Q: The target is an AMP-binding enzyme C-terminal domain-containing protein from Paenibacillaceae.

Target sequence: MGCFDQDGYLYLLDRNKDMIIVNGANVYCSEVEAALSKHPLIVEIAVIGTPLPVEGEEVTAVVVLAPGSKLTIGQLQAFVQDRIAPHKIPTRMEIVESLARTSVGKIDKAAIRRPFWAGRTRMIN

Starting nanobody, numbered sequentially: QVQLQESGGGLVQAGGSLRLSCAVSGITFSSADIYWYRQAPGKQRELVAIILSSGSGYYADSAKGRFTISRDNTKNTVYLQMDNLKPEDTAVYYCNANYGNIDYWGQGTQVTVSS

Structure prediction before any mutation:
């Protein structure tokens, strides 16, 4: 049994763990973030769950890249494929100029997640 | 048509150096970002270094401090200077360009580092 919050899916999760559920398996965002932060072009990263049209959510990497650089989802996946289990590999990437931060300078994942979950509802009995 | 051709591989003793070259034709080289990858037997291809069209270089952790990527736009060539080589650097080295949303790959050059 669970409830939605303003960020959608993660209400049931321990707030200290920051976790995505992909086909019933746990994906800890910090593990994915640690692996991807090793990519030479990635300056900053936040890993979040974003909604799928048919099933739950997918692993999304929201990244700030080195100035003037490009990165495709295929290149990101190839970089991380032997560093983390296949179900943890991001299936979506969003390139942004900056990551939202709290007043104390910490990455604000709730703010980053919000646009992806806008208007989305999960009904759980 | 687009071609990338690697050269400069070979057998070298641990602690030694090699310089790899990637000659590029069929694209506007001055606008291209060029990547070096490597693949050891039985392993997945892994990123080594990147040089942007601006000339800015970026390195995977395995390459930092030992490898230097550079480009010469007059020769349409990217170089990978590899110093202090280790047996774990043994691999086929490939250059790659993403241009017009298409990935182009070279045939690779073998680097073998003996202990």
């Amino acid at each position: 049994m669970g409830c939605f919050d303003q960020d959608g899916y993660l209400y049931l999760l321990d707030r200290n763990k920051d976790m995505i559920i992909v086909n019933g398996a746990n994906v800890y965002c910090s593990e994915v973030e640690a692996a991807l932060s090793k990519h030479p072009l990635i300056v900053e990263i936040a890993v979040i769950g974003t909604p799928l049209p048919v099933e739950g959510e997918e692993v999304t990497a929201v990244v700030v890249l080195a100035p003037g650089s490009k990165l495709t989802i295929g290149q990101l996946q190839a970089f991380v494929q032997d560093r983390i289990a296949p179900h943890k590999i991001p299936t979506r990437m969003e390139i942004v100029e900056s990551l939202a931060r709290t007043s104390v300078g910490k990455i604000d994942k709730a703010a980053i997640r919000r646009p992806f979950w806008a208007g989305r509802t999960r009904m759980i009995n | 048509q687009v071609q990338l051709q690697e050269s400069g591989g070979g057998l070298v003793q641990a602690g030694g150096s090699l310089r790899l070259s990637c000659a590029v034709s069929g694209i506007t080289f001055s606008s291209a970002d060029i990547y070096w990858y490597r693949q050891a037997p039985g392993k997945q291809r892994e990123l080594v270094a990147i040089i942007l069209s601006s000339g800015s270089g970026y390195y995977a952790d395995s390459a930092k401090g030992r490898f230097t990527i550079s480009r010469d736009n007059t020769k349409n060539t990217v170089y990978l200077q590899m110093d202090n080589l280790k047996p774990e650097d043994t691999a086929v080295y490939y250059c790659n360009a993403n241009y017009g949303n298409i990935d182009y790959w070279g045939q690779g050059t073998q680097v073998t580092v003996s202990s």

However plausible, the structures and binding effects here are computed, not measured.

Is the nanobody with serine 54 to aspartate, tyrosine 99 to arginine and isoleucine 102 to threonine a stronger binder, a weaker binder or unchanged?

A: Much weaker, by prediction. None of the original residues steadily touches the target, so lost contacts don't explain why the mutant has no reliable placement.

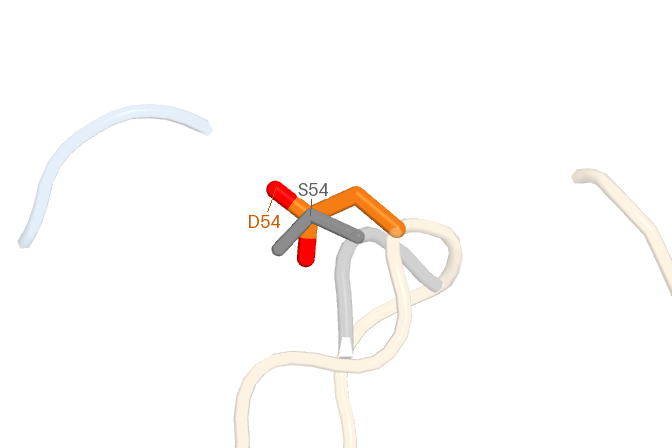
Serine 54 to aspartate, with the old side chain gray and the new orange; target residues, blue elsewhere, are too distant to appear. Only one of the repeated predictions is pictured each time, with dashes for its possible hydrogen bonds; the text follows the consensus of the predictions, so the two can differ.

Q: Should isoleucine 50 to tyrosine, leucine 52 to aspartate and aspartate 103 to glycine count as a gain of binding?

A: No, a large predicted loss, with no dependable binding position. In CDR2, Ile50 normally rests against target Leu41, and Leu52 against target Ser69. Added bulk and charge may suit these loops poorly.

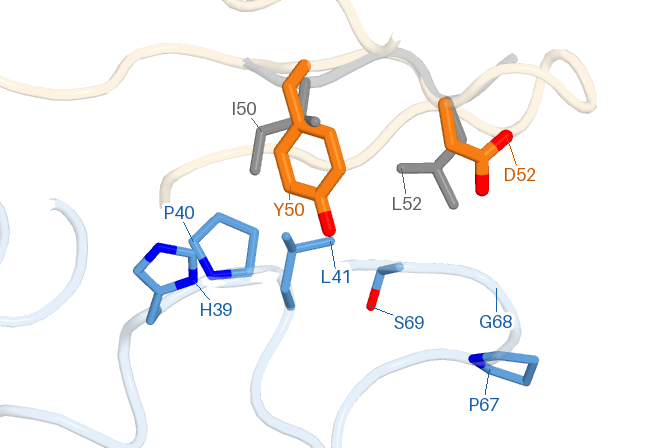
Isoleucine 50 to tyrosine and leucine 52 to aspartate, overlaid on the baseline pose near target Leu41 and Ser69.

Q: Would tyrosine 35 to tryptophan, leucine 52 to glutamate and tyrosine 58 to phenylalanine make a stronger or weaker candidate?

A: Far weaker, the predictions suggest. Baseline Tyr58 lies against target Pro40, Leu41 and Ala66, while Tyr35 grazes the target. The mutant finds no convincing fit; charge at 52 is one possible cause among several.

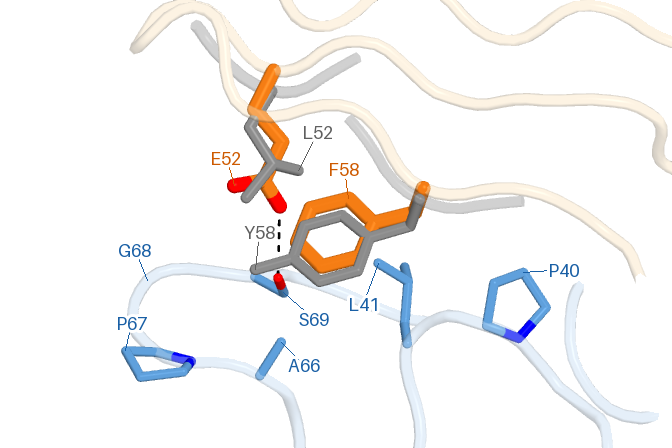
Tyrosine 58 to phenylalanine and leucine 52 to glutamate, near target Pro40, Leu41 and Ser69.

Q: Sort serine 54 to aspartate with tyrosine 58 to arginine: stronger, weaker or no change?

A: Much weaker in the model, with placement uncertain. Flexible, charged arginine may be a poor substitute for a ring on the target's nonpolar Pro40, Leu41 and Ala66.

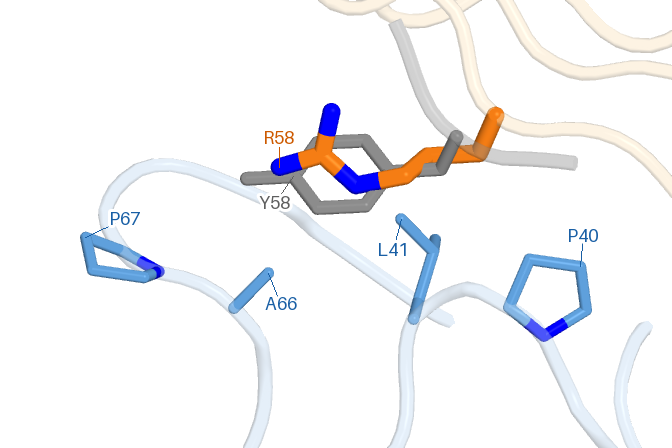
Tyrosine 58 to arginine, beside target Pro40, Leu41 and Ala66.

Q: Does isoleucine 50 to glutamate with tyrosine 59 to leucine gain binding?

A: No, predicted binding drops sharply, and no clear arrangement emerges. Tyr59 only brushes target Pro40, whereas Ile50 meets target Leu41, where burying a carboxylate could be costly.

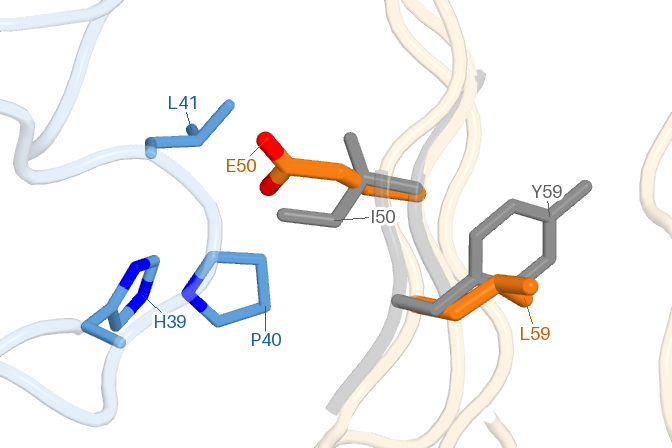
Isoleucine 50 to glutamate and tyrosine 59 to leucine, overlaid on the baseline pose near target Pro40 and Leu41.

Q: Is aspartate 33 to glutamate with serine 54 to aspartate a stronger or weaker candidate?

A: Stronger, as predicted here, and it becomes the baseline. Asp33 in CDR1 has no steady contact, but Glu33 meets target Ser69 and Lys70 and hydrogen-bonds to the Lys70 backbone. Its extra methylene plausibly supplies the reach. Position 54 has no lasting contact either way, though it may contribute.

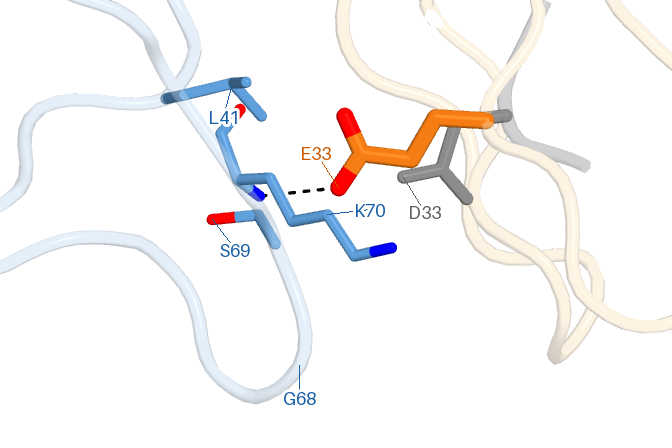
Aspartate 33 to glutamate, beside target Ser69 and Lys70.

Q: Where does leucine 52 to isoleucine fall: stronger, weaker or unchanged?

A: Stronger, by computation, so it joins the baseline. Leucine contacts target Ser69; isoleucine adds Gly68. Branching nearer the backbone may fit this loop more closely.

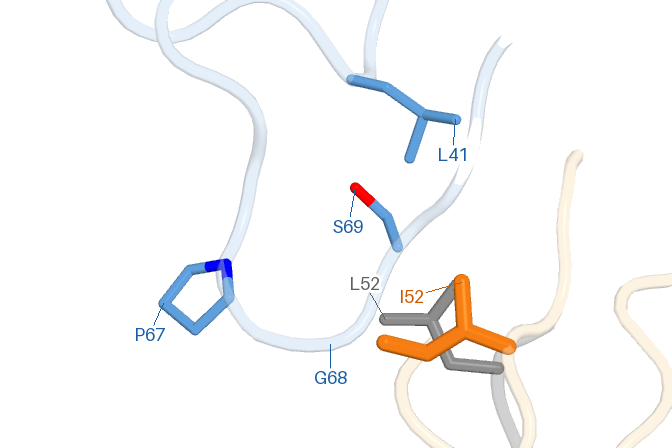
Leucine 52 to isoleucine, beside target Gly68 and Ser69.

Q: Is glutamate 33 to tryptophan, with tyrosine 59 to methionine and aspartate 103 to serine, a gain-of-binding mutant?

A: No, it is expected to lose heavily, and its position is unresolved. Bulky tryptophan probably cannot reproduce Glu33's hydrogen bond to target Lys70. The other two original residues only skim the target.

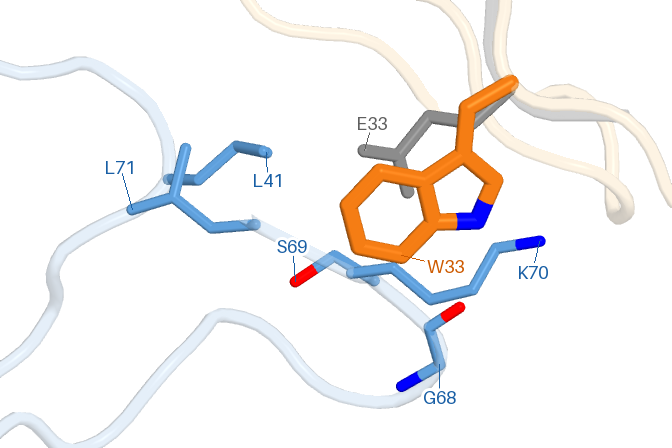
Glutamate 33 to tryptophan, overlaid on the baseline pose near target Ser69 and Lys70.

Q: Would asparagine 98 to glycine bind more strongly or more weakly?

A: Far more weakly, in the prediction. Asn98 in CDR3 lightly touches target Thr72 and Gln75; glycine grazes only Gln75, while Ile50 gains contact with target Pro40. These small shifts hardly explain the drop, though glycine might loosen this version of the loop.

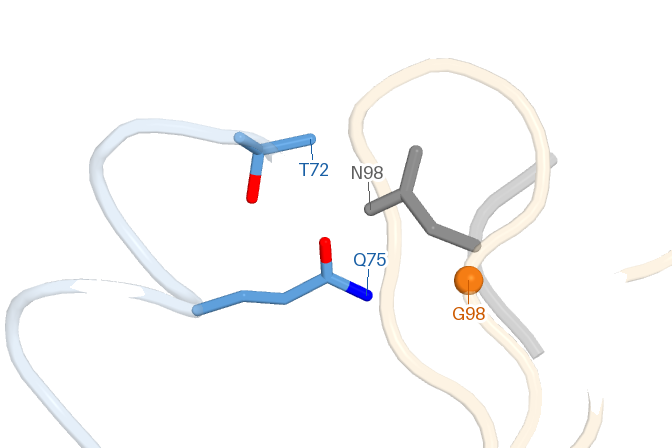
Asparagine 98 to glycine, near target Thr72 and Gln75.

Q: Classify glutamate 33 to aspartate with isoleucine 52 to leucine: stronger, weaker or no change?

A: Much weaker, as modelled. The shorter Asp33 loses target Ser69 and Lys70, hydrogen bond included, and Leu52 keeps Ser69 but loses Gly68. Reach and shape seem to matter even with charge conserved.

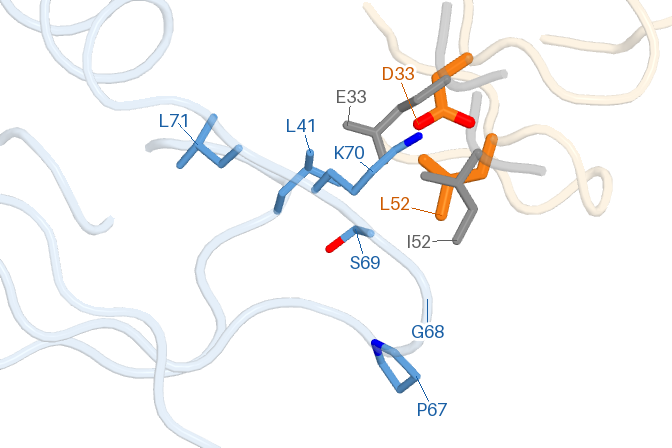
Isoleucine 52 to leucine and glutamate 33 to aspartate, near target Gly68, Ser69 and Lys70.

Q: Do phenylalanine 29 to alanine, isoleucine 52 to leucine and tyrosine 58 to arginine improve binding?

A: No, computed binding falls steeply, with no trustworthy placement. Phe29 has no steady target contact, but the other mutations may disturb CDR2's fit against target Pro40, Leu41 and Gly68.

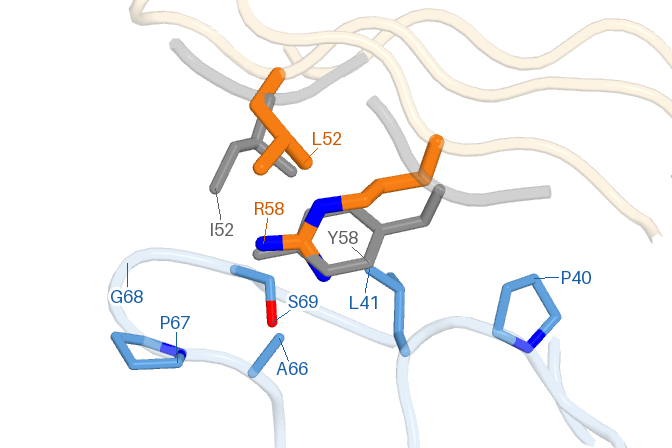
Tyrosine 58 to arginine and isoleucine 52 to leucine, near target Pro40, Leu41 and Gly68.

Q: Would asparagine 98 to glycine, asparagine 101 to aspartate and aspartate 103 to valine give a stronger or weaker candidate?

A: Stronger, the predictions indicate, and all three enter the baseline. Asn101 has no steady partner, whereas Asp101 meets target Ile73. Asp103 only grazes target Gln75, whereas Val103 settles against Gly74 and Gln75, perhaps because a compact nonpolar group suits that helix.

Elsewhere, Ser31's backbone gains a hydrogen bond to target Lys70, Gln44 gains one to the target's Asp82 backbone, and Tyr35 contacts target His39. Gly98 is harmful alone, so its companions apparently offset or alter its effect, but neither can be credited separately.

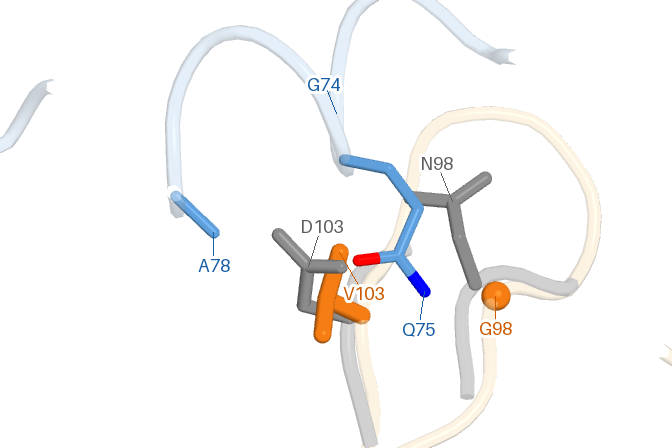
Aspartate 103 to valine and asparagine 98 to glycine near target Gly74 and Gln75, with the earlier binder overlaid on the new pose.

Q: Is tyrosine 59 to phenylalanine, with alanine 97 to glycine and valine 103 to proline, stronger, weaker or unchanged?

A: Much weaker, by prediction. Pro103 loses valine's contacts with target Gly74 and Gln75, and Gly97 loses a faint one with Gln75; Phe59 still brushes target Pro40. Ser31's hydrogen bond and Tyr35's close contacts with target His39 and Gln75 also go. Proline and glycine may reshape CDR3.

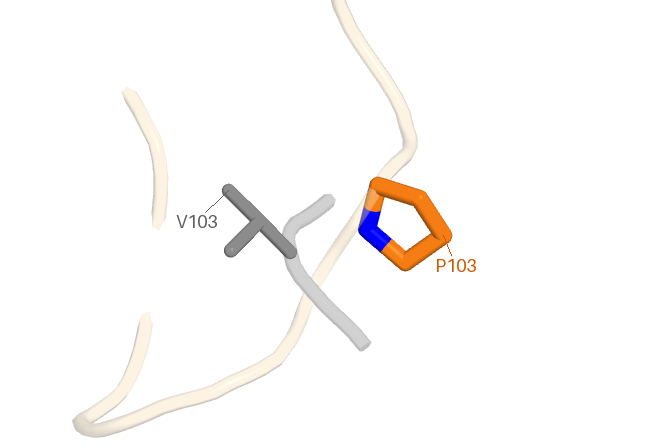
Valine 103 to proline, with the earlier binder overlaid on the new pose and no target residue near enough to draw.

Q: Should asparagine 96 to leucine be considered a gain?

A: No, it loses predicted binding. Asn96 hydrogen-bonds to target Gln75. Leucine is similar in size but lacks the amide and merely skims Gln75 and Ala78, so the missing bond is the likely cost.

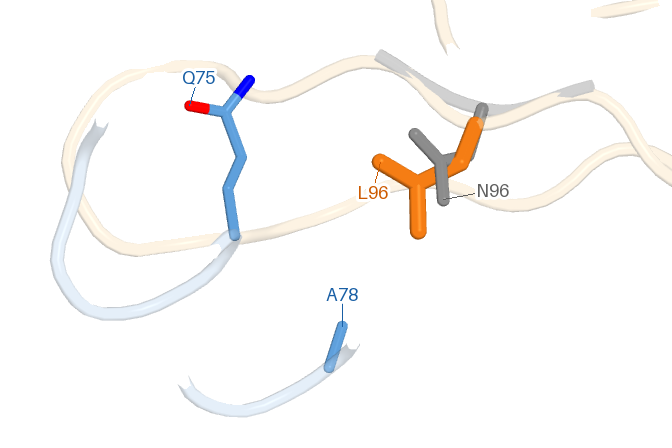
Asparagine 96 to leucine, near target Gln75 and Ala78.

Q: Do glutamate 33 to aspartate, aspartate 101 to asparagine and valine 103 to glutamate strengthen or weaken the candidate?

A: They weaken it greatly in the model, leaving no well-defined complex. Shortening residue 33 probably forfeits the bond to target Lys70, while the other mutations may unsettle contacts along the target helix from Ile73 to Gln75.

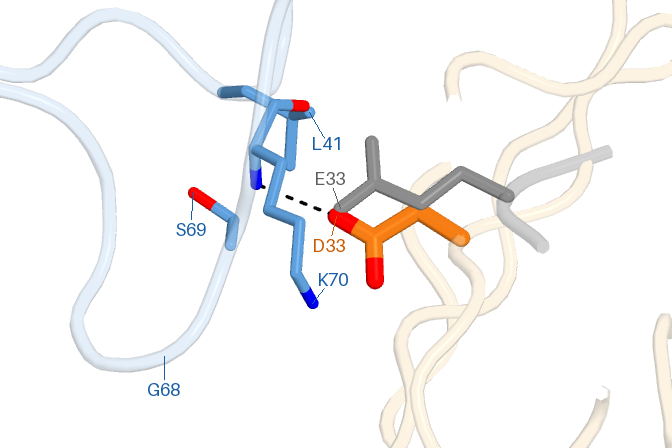
Glutamate 33 to aspartate, near target Ser69 and Lys70.

Q: Sort isoleucine 52 to tyrosine, alanine 97 to serine and glycine 98 to leucine: stronger, weaker or no change?

A: Far weaker, as computed, with no reliable fit. Baseline Ile52 now sits against target Leu41 and Ser69, while Ala97 and Gly98 brush target Gln75. Every replacement is larger, so crowding is plausible.

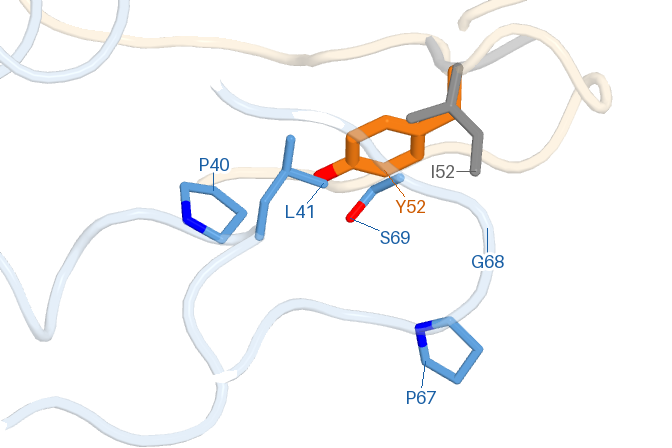
Isoleucine 52 to tyrosine, overlaid on the baseline pose near target Leu41 and Ser69.

Q: Does glutamate 33 to tyrosine with tyrosine 58 to arginine gain binding?

A: No, a large loss is predicted, and the mutant cannot be placed securely. It may sacrifice both Glu33's bond to target Lys70 and Tyr58's cover of target Pro40, Leu41 and Ala66.

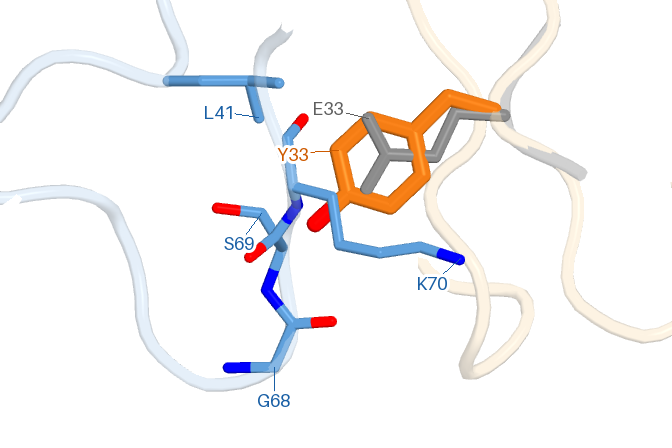
Glutamate 33 to tyrosine, overlaid on the baseline pose near target Ser69 and Lys70.

Q: Would serine 53 to glycine with tyrosine 58 to histidine be stronger or weaker?

A: Neither; predicted binding is about equal, and the baseline stays. Gly53 loses a faint touch on target Gly68, and His58 keeps target Leu41 while losing Pro40 and Ala66. A smaller ring may suffice here.

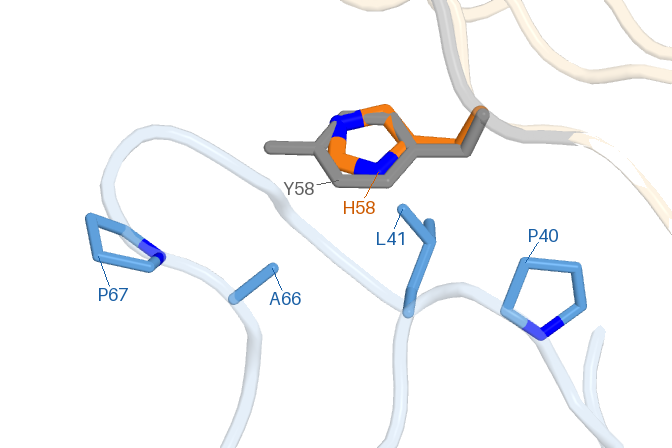
Tyrosine 58 to histidine, beside target Pro40, Leu41 and Ala66.

Q: Which design is best overall?

A: The one carrying Glu33, Ile52, Asp54, Gly98, Asp101 and Val103, predicted to bind far better than the starting nanobody.

Its sequence: QVQLQESGGGLVQAGGSLRLSCAVSGITFSSAEIYWYRQAPGKQRELVAIIISDGSGYYADSAKGRFTISRDNTKNTVYLQMDNLKPEDTAVYYCNAGYGDIVYWGQGTQVTVSS

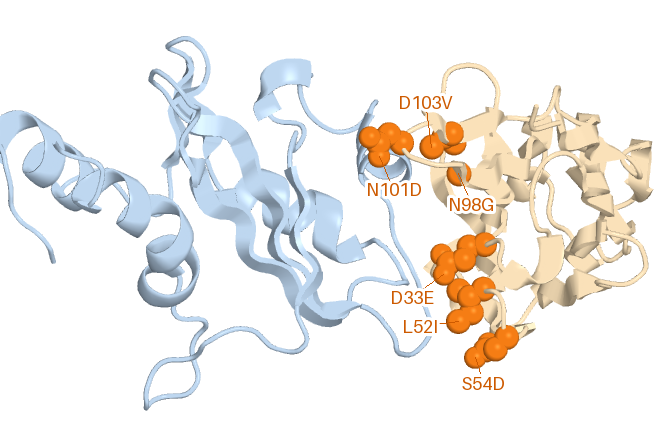
The whole complex, target pale blue and nanobody pale orange, with mutated side chains as orange spheres.

Q: What does this target want from a binder?

A: The predictions favor nonpolar cover for target Pro40 and Leu41, supplied by nanobody Leu47, Ile50, Ile52 and a ring at 58. Around it, they favor hydrogen bonds from Glu33 to the target's Lys70 backbone, Tyr35 to target His39, and Asn96 to target Gln75. Asp101 and Val103 line the target helix, while framework Gln44 and Arg45 hydrogen-bond to target Asp82 and Arg83.

They disfavor leucine at 96, and glycine at 98 without its accompanying mutations. Mutants with acidic or aromatic residues at 50 or 52, aspartate or aromatics at 33, arginine at 58, or proline or glutamate at 103 also fare poorly, though those warnings rest on combined mutations.